# Sequence variants of a minibinder against a BrnT family toxin

The target was a BrnT family toxin from *Leptospira*, and the binder was a minibinder of 71 residues.

Target sequence: MRFEWDIEKERINIQKHDLSFGEALLVFAAPRTIYISDPDHSIGEVREIALGMIENITIAVVIFVDRTQNDEEIKRIISARPASNSEKAQYYSTDI

Starting binder, the first parent sequence: SARVHANVSEETERAVRRRLADHPLVLRFESLEYIAGGEIGYNVVFTVSPENAEEFRRLLNAFVEEAERLQ

In silico complex, binder last:
């Protein structure tokens, strides 16, 4: 599995949320990450949400698109931010 | 457990993997490859016990800083 992103979108994301896409990748290495499809915003490309832990017990919301290129799975990172209180509640309410 | 990570160049990832992946404090090592701005990069992720996290973070940061300086 490989990742990709637009460096300018990452720069904007850091300014807004103090969270790089490099750090956001931690959700994909975490064992309890919850994946949520967003069908209302998935016309053309399927957008997904990864809700999971990054450093220091912080829960993050990572928006990404799954792509397949030359039989290789690629996740394109669109945005990343800290989870809201309701999103944290969703994370902790899911069976461990 | 706790996680300690760094974003590194391809050359530094090879050094980290060779020298640190089997370190006695490390419970798990993962390396996540990415492409941004046309360049390959890696997020190296170490799982350690929580009581060792600060020590390992200092070790990783020092190792990465030195490795990147030599490049």
């Amino acid at each position: 599995m490989r990742f990709e992103w637009d460096i300018e979108k990452e720069r904007i994301n850091i300014q807004k949320h103090d969270l790089s896409f490099g750090e956001a990748l931690l959700v994909f290495a975490a064992p309890r990450t919850i994946y949520i499809s967003d069908p209302d915003h998935s016309i053309g490309e399927v957008r997904e949400i990864a809700l999971g832990m990054i450093e220091n017990i912080t829960i993050a919301v990572v928006i990404f698109v799954d792509r397949t290129q030359n039989d290789e799975e690629i996740k394109r990172i669109i945005s990343a931010r800290p989870a809201s209180n309701s999103e944290k509640a969703q994370y902790y309410s899911t069976d461990i | 457990s706790a996680r300690v990570h760094a974003n590194v160049s391809e050359e530094t990832e090879r050094a980290v993997r060779r020298r640190l992946a089997d370190h006695p404090l490390v419970l798990r090592f993962e390396s996540l490859e990415y492409i941004a701005g046309g360049e390959i990069g890696y997020n190296v992720v170490f799982t350690v016990s929580p009581e060792n996290a600060e020590e390992f973070r200092r070790l990783l940061n020092a190792f990465v800083e030195e490795a990147e300086r030599l490049q």

All structures, contacts and effects described here were computed, not measured: each effect came from comparing how a structure prediction model rated the interface before and after a change.

## R57K

When R57K was introduced into the parent sequence, predicted binding was left essentially unchanged. R57, in the binder's second helix, formed a salt bridge with the target's E55, and K57 kept it. Both side chains are positively charged, which probably explains the tolerance. The parent sequence was retained.

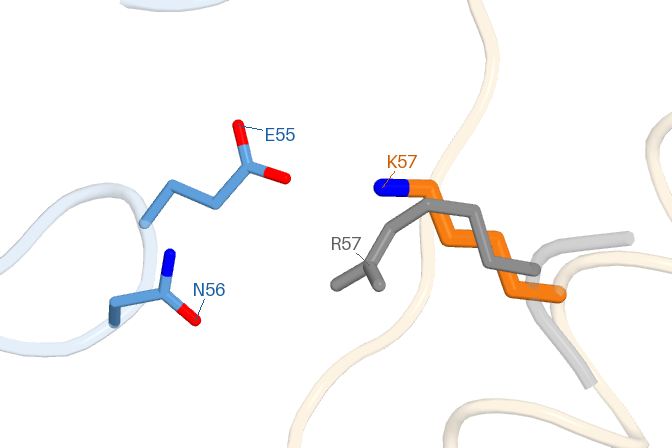
Close-up of R57K near the target's E55 and N56, with the old side chain in gray, the new one in orange and the target's residues in blue. Throughout, dashed lines are the polar contacts of just the one model drawn; the text goes by what most predictions agree on, which may be fewer bonds.

## E30P

E30P, applied to this binder, yielded a looser predicted binder of the target. E30, in the second strand, had only a slight contact with the target's A29, and P30 had no lasting one. So little contact was at stake that the cause may lie in the strand itself, where proline generally fits poorly. The mutation was not kept.

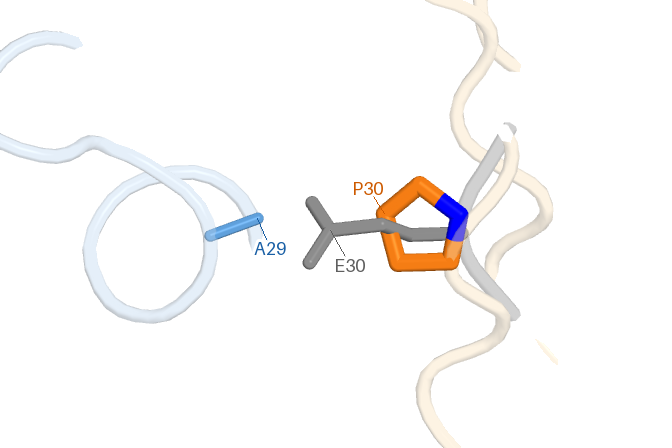
Close-up of E30P beside the target's A29.

## E33Y

Following E33Y, the target was predicted to be bound worse than by the parent sequence. E33, in the second strand, lay against the target's R2 and formed a salt bridge with it, while its backbone hydrogen-bonded to F3. Y33 kept the contact with R2 and the backbone bond but, being uncharged, lost the salt bridge, the likeliest reason for the decline. E33 was retained.

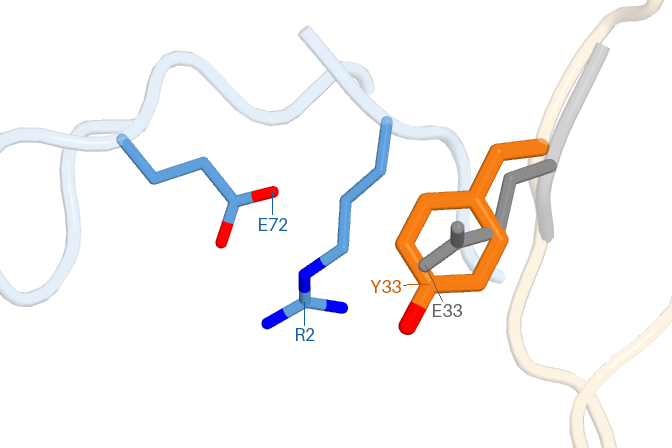
Close-up of E33Y with the target's R2 and E72.

## R3K with N43Q

The variant carrying R3K and N43Q was, set against the parent sequence, a much weaker predicted binder of the target. The side chain of R3, in the first strand, hydrogen-bonded to the backbone of the target's L26, M53 and I54; K3 made only slight contacts with A29 and N56. In the third strand, Q43 kept N43's bond to the backbone of G22 and added contact with L26. The lost bonds at position 3 are therefore the likelier cause, although the pair was not separated. Neither mutation was kept.

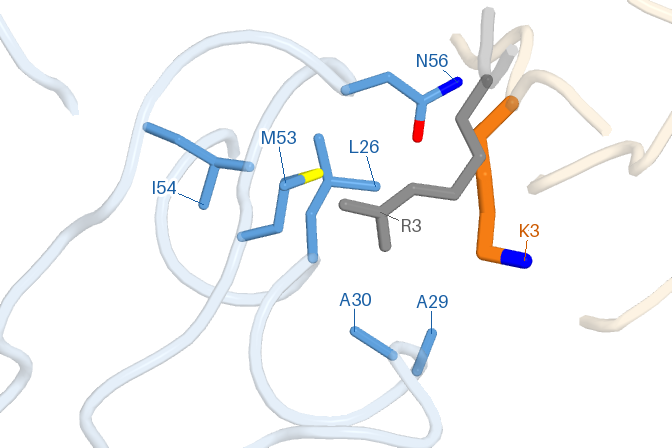
Close-up of R3K with the target's L26, A29, A30, M53, I54 and N56.

## N43F

The sequence containing N43F was predicted to bind the target with unchanged tightness. The polar side chain of N43 had hydrogen-bonded to the backbone of G22, whereas F43 rested against G22 and L26. Nonpolar contact may have made up for the lost bond. Nearby, H5 lost its contact with E23 and N7 its contact with G22, while V45 gained one with A29. N43 stayed in the parent sequence.

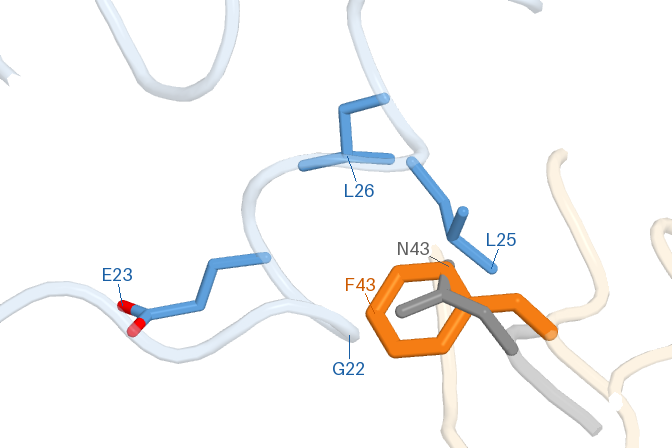
Close-up of N43F with the target's G22, E23, L25 and L26.

## H5Y with S31A

When H5Y and S31A were introduced together, predicted binding to the target was improved. H5, in the first strand, touched E23 and L26 and hydrogen-bonded to E55. Y5 still covered E23 and L26, but its hydrogen bond now went to E23. Tyrosine's larger aromatic ring may suit L26 better. Position 31, in the second strand, had no lasting target contact before or after, so the contacts do not show what S31A contributed. Both mutations were carried forward into a new parent sequence.

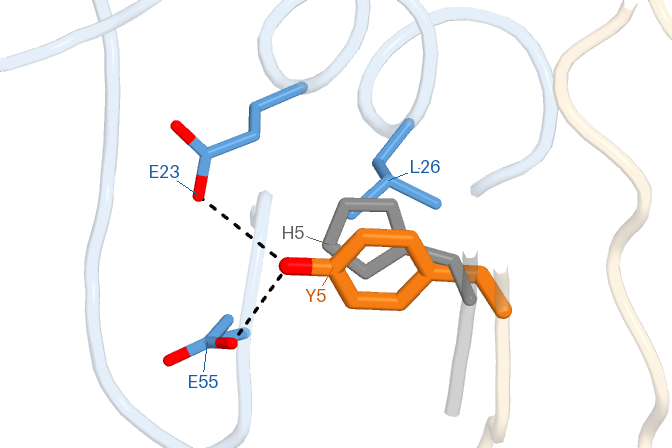
Close-up of H5Y with the target's E23, L26 and E55.

## R3F

R3F, applied to this binder, yielded a predicted binder of the target equivalent to the parent sequence. R3 hydrogen-bonded to the backbone of L26 and M53. F3 of the binder gave up those bonds and lay against L26, A29 and A30 instead. The new nonpolar contact probably offset the lost polar ones. R3 was retained.

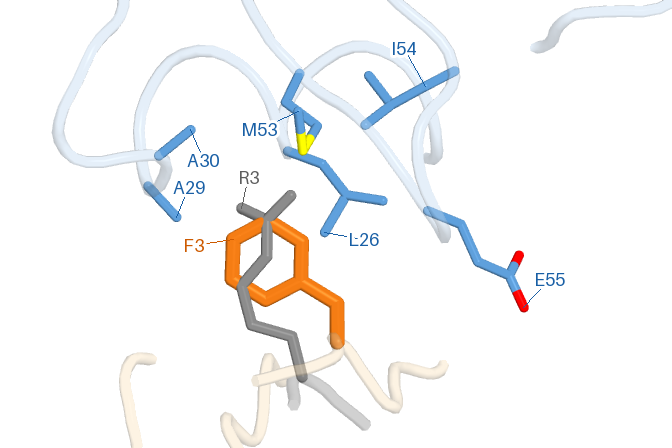
Close-up of R3F with the target's L26, A29, A30, M53, I54 and E55.

## L32V with E33Y

Following L32V and E33Y, the target was predicted to be bound far worse than by the parent sequence. L32, in the second strand, sat against the target's F3 and L25; the shorter V32 reached only F3. At the next position, Y33 lost the salt bridge with R2, though it also removed a negative charge from near the target's E72. Y5 lost its hydrogen bond to E23 as well. Lost nonpolar contact and lost charge pairing could both have contributed. Neither mutation was kept.

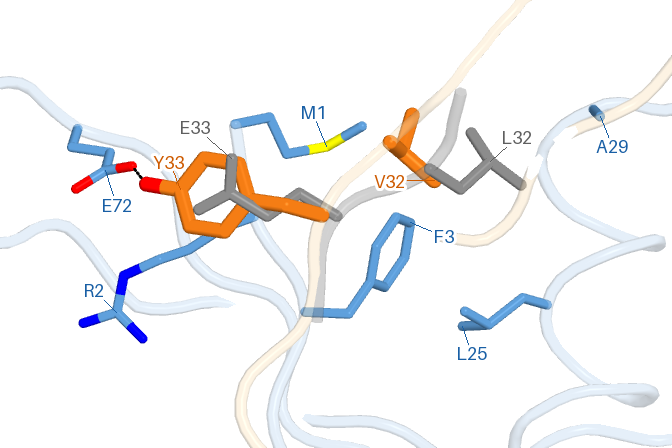
Close-up of E33Y and L32V with the target's M1, R2, F3, L25, A29 and E72.

## Y5W with A36I

The variant carrying Y5W and A36I was, set against the parent sequence, an equivalent predicted binder of the target. W5 of the binder stayed against E23 and L26 and exchanged the hydrogen bond to E23 for one to E55. I36, in the second strand, kept A36's contact with the target's W5 and added I7, but the neighboring I35 lost a backbone bond to W5. One aromatic residue replacing another may explain the tolerance at position 5, though the two changes could also have offset each other. The parent sequence was unchanged.

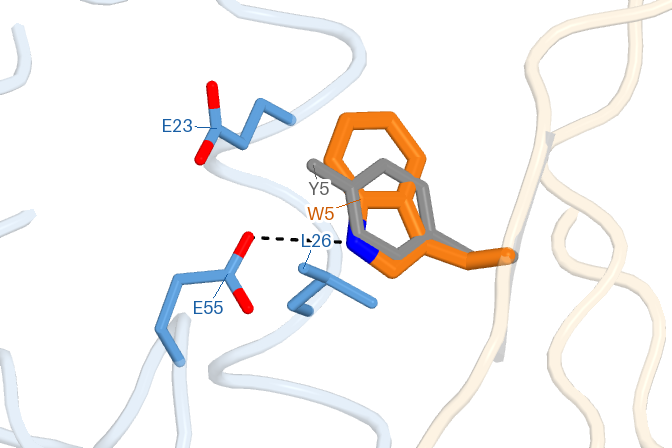
Close-up of Y5W with the target's E23, L26 and E55.

## R3L with L32V

The sequence containing R3L and L32V was predicted to bind the target far more loosely. In the parent sequence, R3 hydrogen-bonded to the backbone of L26 and M53, and L32 covered F3 and L25. The variant's own placement on the target was too uncertain to read contacts from, so the decline cannot be assigned to either position. Both mutations were dropped.

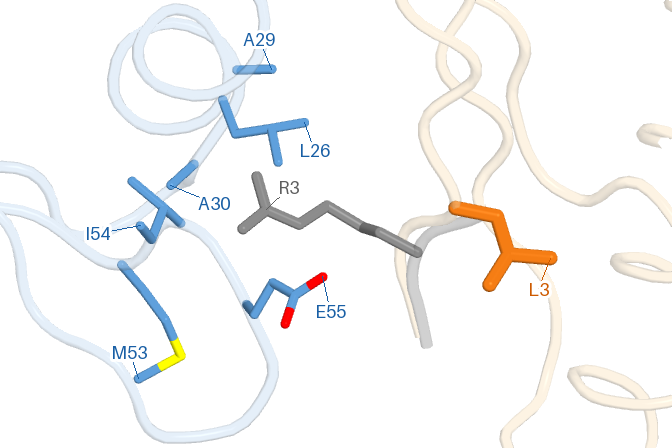
Close-up of R3L, laid onto the earlier design's pose, with the target's L26, A29, A30, M53, I54 and E55.

## Y34S

When Y34S was introduced into the parent sequence, predicted binding to the target was greatly weakened. Y34, in the second strand, lay across the target's F3, W5 and L25. S34 still touched F3 and W5 but not L25. Serine is small and has no aromatic ring, so it probably covered this nonpolar patch poorly. Y34 was retained.

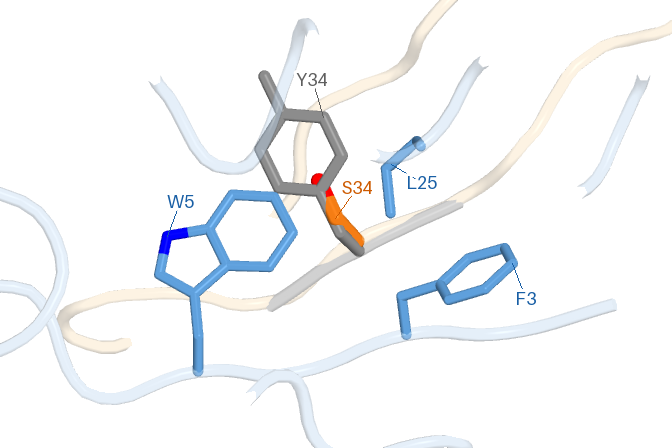
Close-up of Y34S with the target's F3, W5 and L25.

## G37F

G37F, applied to this binder, yielded a far looser predicted binder of the target. G37, in a loop, had only slight contact with W5 and I7, whereas F37 rested against I7. The added contact does not explain the loss; the loop may simply not accommodate so large a side chain. G37 was retained.

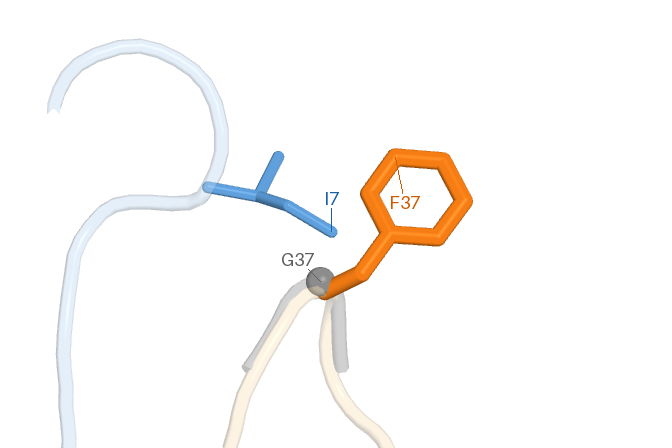
Close-up of G37F with the target's I7.

## N7H with N43A

Following N7H and N43A, the target was predicted to be bound as well as by the parent sequence. H7, in the first strand, kept N7's contact with G22 and gained a hydrogen bond to that residue's backbone. A43 lost N43's bond to the same backbone and made only slight contact with L25. The gain and the loss may have balanced, but the pair was not separated. Neither mutation was carried forward.

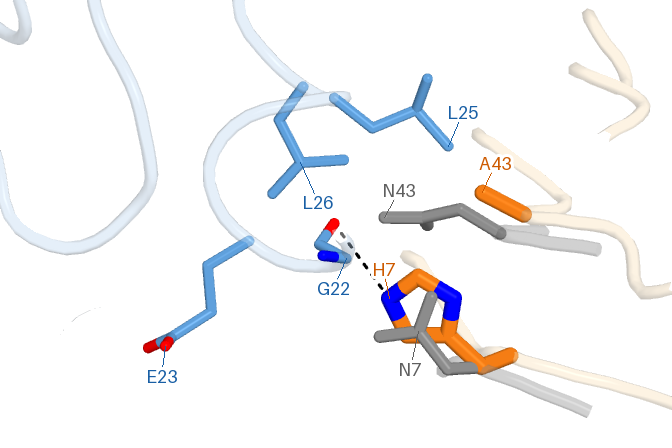
Close-up of N7H and N43A with the target's G22, E23, L25 and L26.

## L32V

The L32V variant was, set against the parent sequence, a weaker predicted binder of the target. V32 kept the contact with F3 but lost the one with L25, and Y5 lost its hydrogen bond to E23. N43 gained contact with L25, evidently without making up the difference. Valine's shorter side chain is the simplest explanation. L32 was retained.

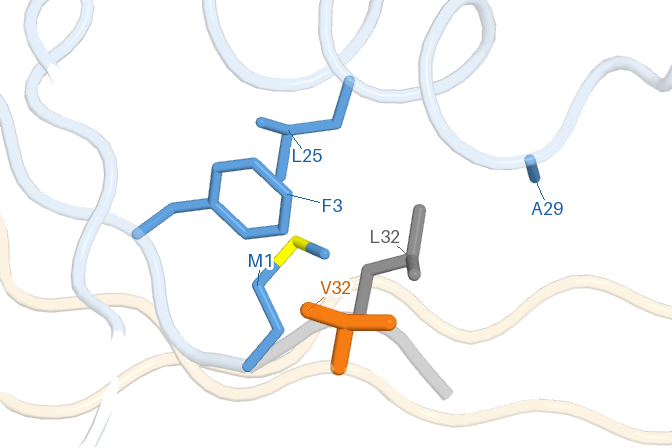
Close-up of L32V with the target's M1, F3, L25 and A29.

## R3K with V45Y

The sequence containing R3K and V45Y was predicted to bind the target far more loosely. K3 lost R3's hydrogen bonds to the backbone of L26 and M53, keeping only slight contacts with L26, A29, A30 and P31. Y45, in the third strand, held V45's contact with L26 and added A29. The loss at position 3 is the more visible one, but harm from the bulkier Y45 cannot be excluded. Neither mutation was kept.

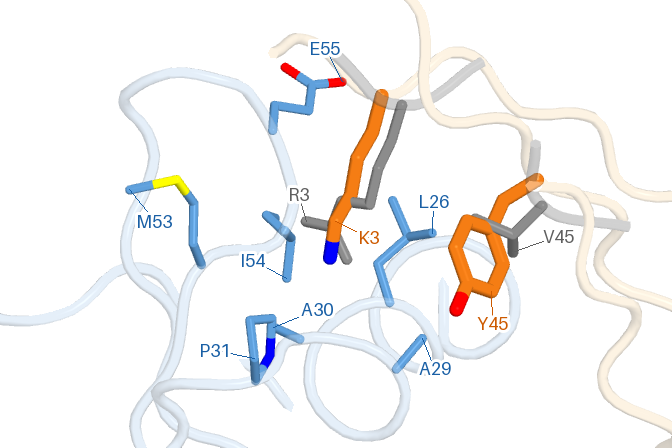
Close-up of R3K and V45Y with the target's L26, A29, A30, P31, M53, I54 and E55.

## A36Y with V45Y

When A36Y and V45Y were introduced together, predicted binding to the target was greatly weakened. A36 had lain against W5 and V45 against L26. The variant could not be placed reliably on the target, so its contacts explain nothing; two much larger side chains may have been too bulky for the interface. Both mutations were dropped.

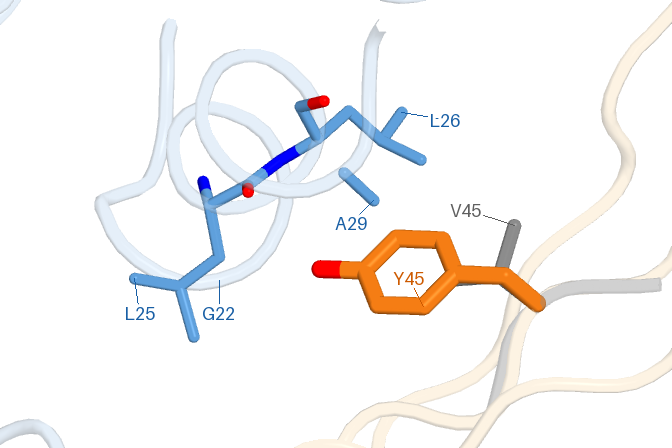
Close-up of V45Y with the target's G22, L25, L26 and A29.

## N43V

N43V, applied to this binder, yielded a tighter predicted binder of the target. N43 had hydrogen-bonded to the backbone of G22; V43 instead sat against G22 and L25. A nonpolar side chain of moderate size probably suits L25. Y5 also gained contact with E55, and R57 a salt bridge with it, while N7 lost its contact with G22. N43V was carried forward, joining H5Y and S31A in the parent sequence.

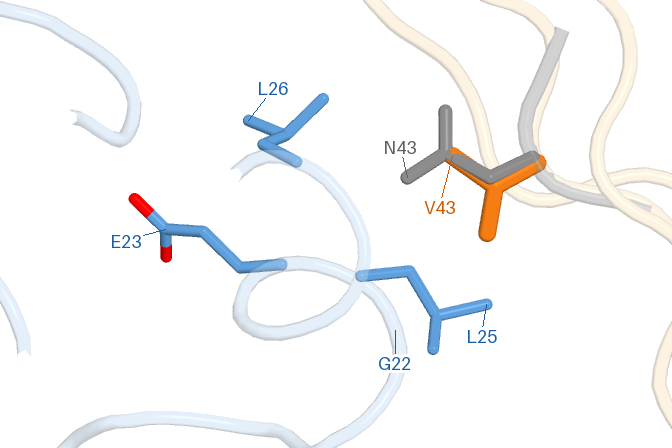
Close-up of N43V with the target's G22, E23, L25 and L26.

## R3L with Y5L

Following R3L and Y5L, the target was predicted to be bound far worse than by the parent sequence. R3 had hydrogen-bonded to the backbone of L26, M53 and I54, and Y5 had covered E23, L26 and E55. Neither leucine kept a lasting contact. V4 gained contact with L26 and E55, but V45 lost L26 and R57 its salt bridge. Leucine offers neither arginine's hydrogen bonding nor tyrosine's aromatic ring, though the two losses were not separated. Both mutations were dropped.

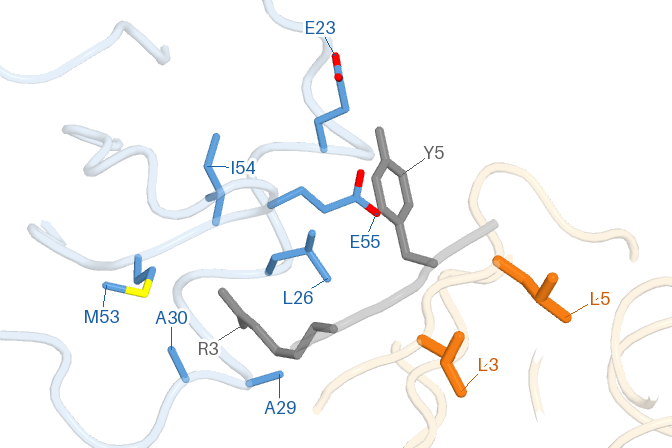
Close-up of R3L and Y5L with the target's E23, L26, A29, A30, M53, I54 and E55.

## E30F with Y34K

The variant carrying E30F and Y34K was, set against the parent sequence, a much weaker predicted binder of the target. F30 kept E30's contact with A29. K34 still touched F3 and W5 but lost L25. Replacing an aromatic ring with a charged chain on a nonpolar patch is the likelier cause, although E30F was not tested alone. Neither mutation was kept.

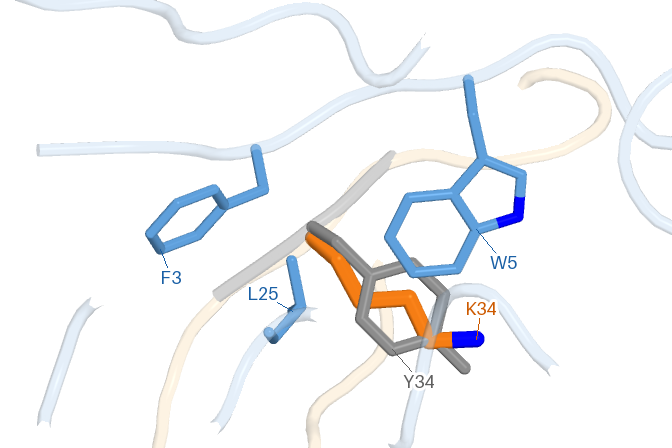
Close-up of Y34K with the target's F3, W5 and L25.

## The final design

The best design overall was the last parent sequence, carrying H5Y, S31A and N43V. It was predicted to bind far better than the starting binder, with a confidently modelled interface.

Final binder sequence: SARVYANVSEETERAVRRRLADHPLVLRFEALEYIAGGEIGYVVVFTVSPENAEEFRRLLNAFVEEAERLQ

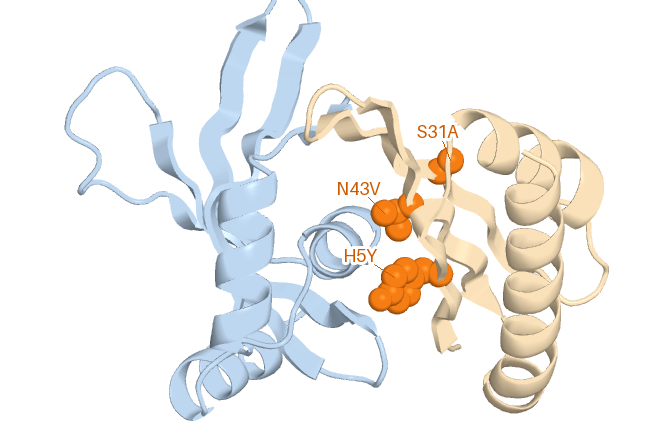
The whole final complex, with the target in pale blue, the binder in pale orange and the side chains that differ from the start as orange spheres.

## What this target wants from a binder

The predictions favor a binder whose second strand pairs with the target's F3 and W5. On that strand, position 32 needs leucine to reach both F3 and L25, since valine alone was worse. Position 33 needs a negative charge to meet R2. Position 34 needs a tyrosine over F3, W5 and L25: serine was far worse, as was lysine alongside E30F. Proline should be avoided at position 30, and phenylalanine at G37.

On the first strand, position 3 favors arginine, which bonds to the target's backbone. Phenylalanine was an equal substitute, but lysine and leucine appeared only in pairs that fared far worse. Position 5 favors a large aromatic side chain against E23 and L26. Tyrosine arrived with S31A and tryptophan was tolerated with A36I, so their individual effects remain open.

On the third strand, position 43 favors valine against G22 and L25, while phenylalanine merely matched asparagine in an earlier parent sequence. V45 covers L26 and is best left alone, because tyrosine there occurred only in pairs that failed badly in prediction. Tyrosine at position 36 carries the same doubt. In the second helix, position 57 needs a positive charge facing E55, and lysine served as well as arginine.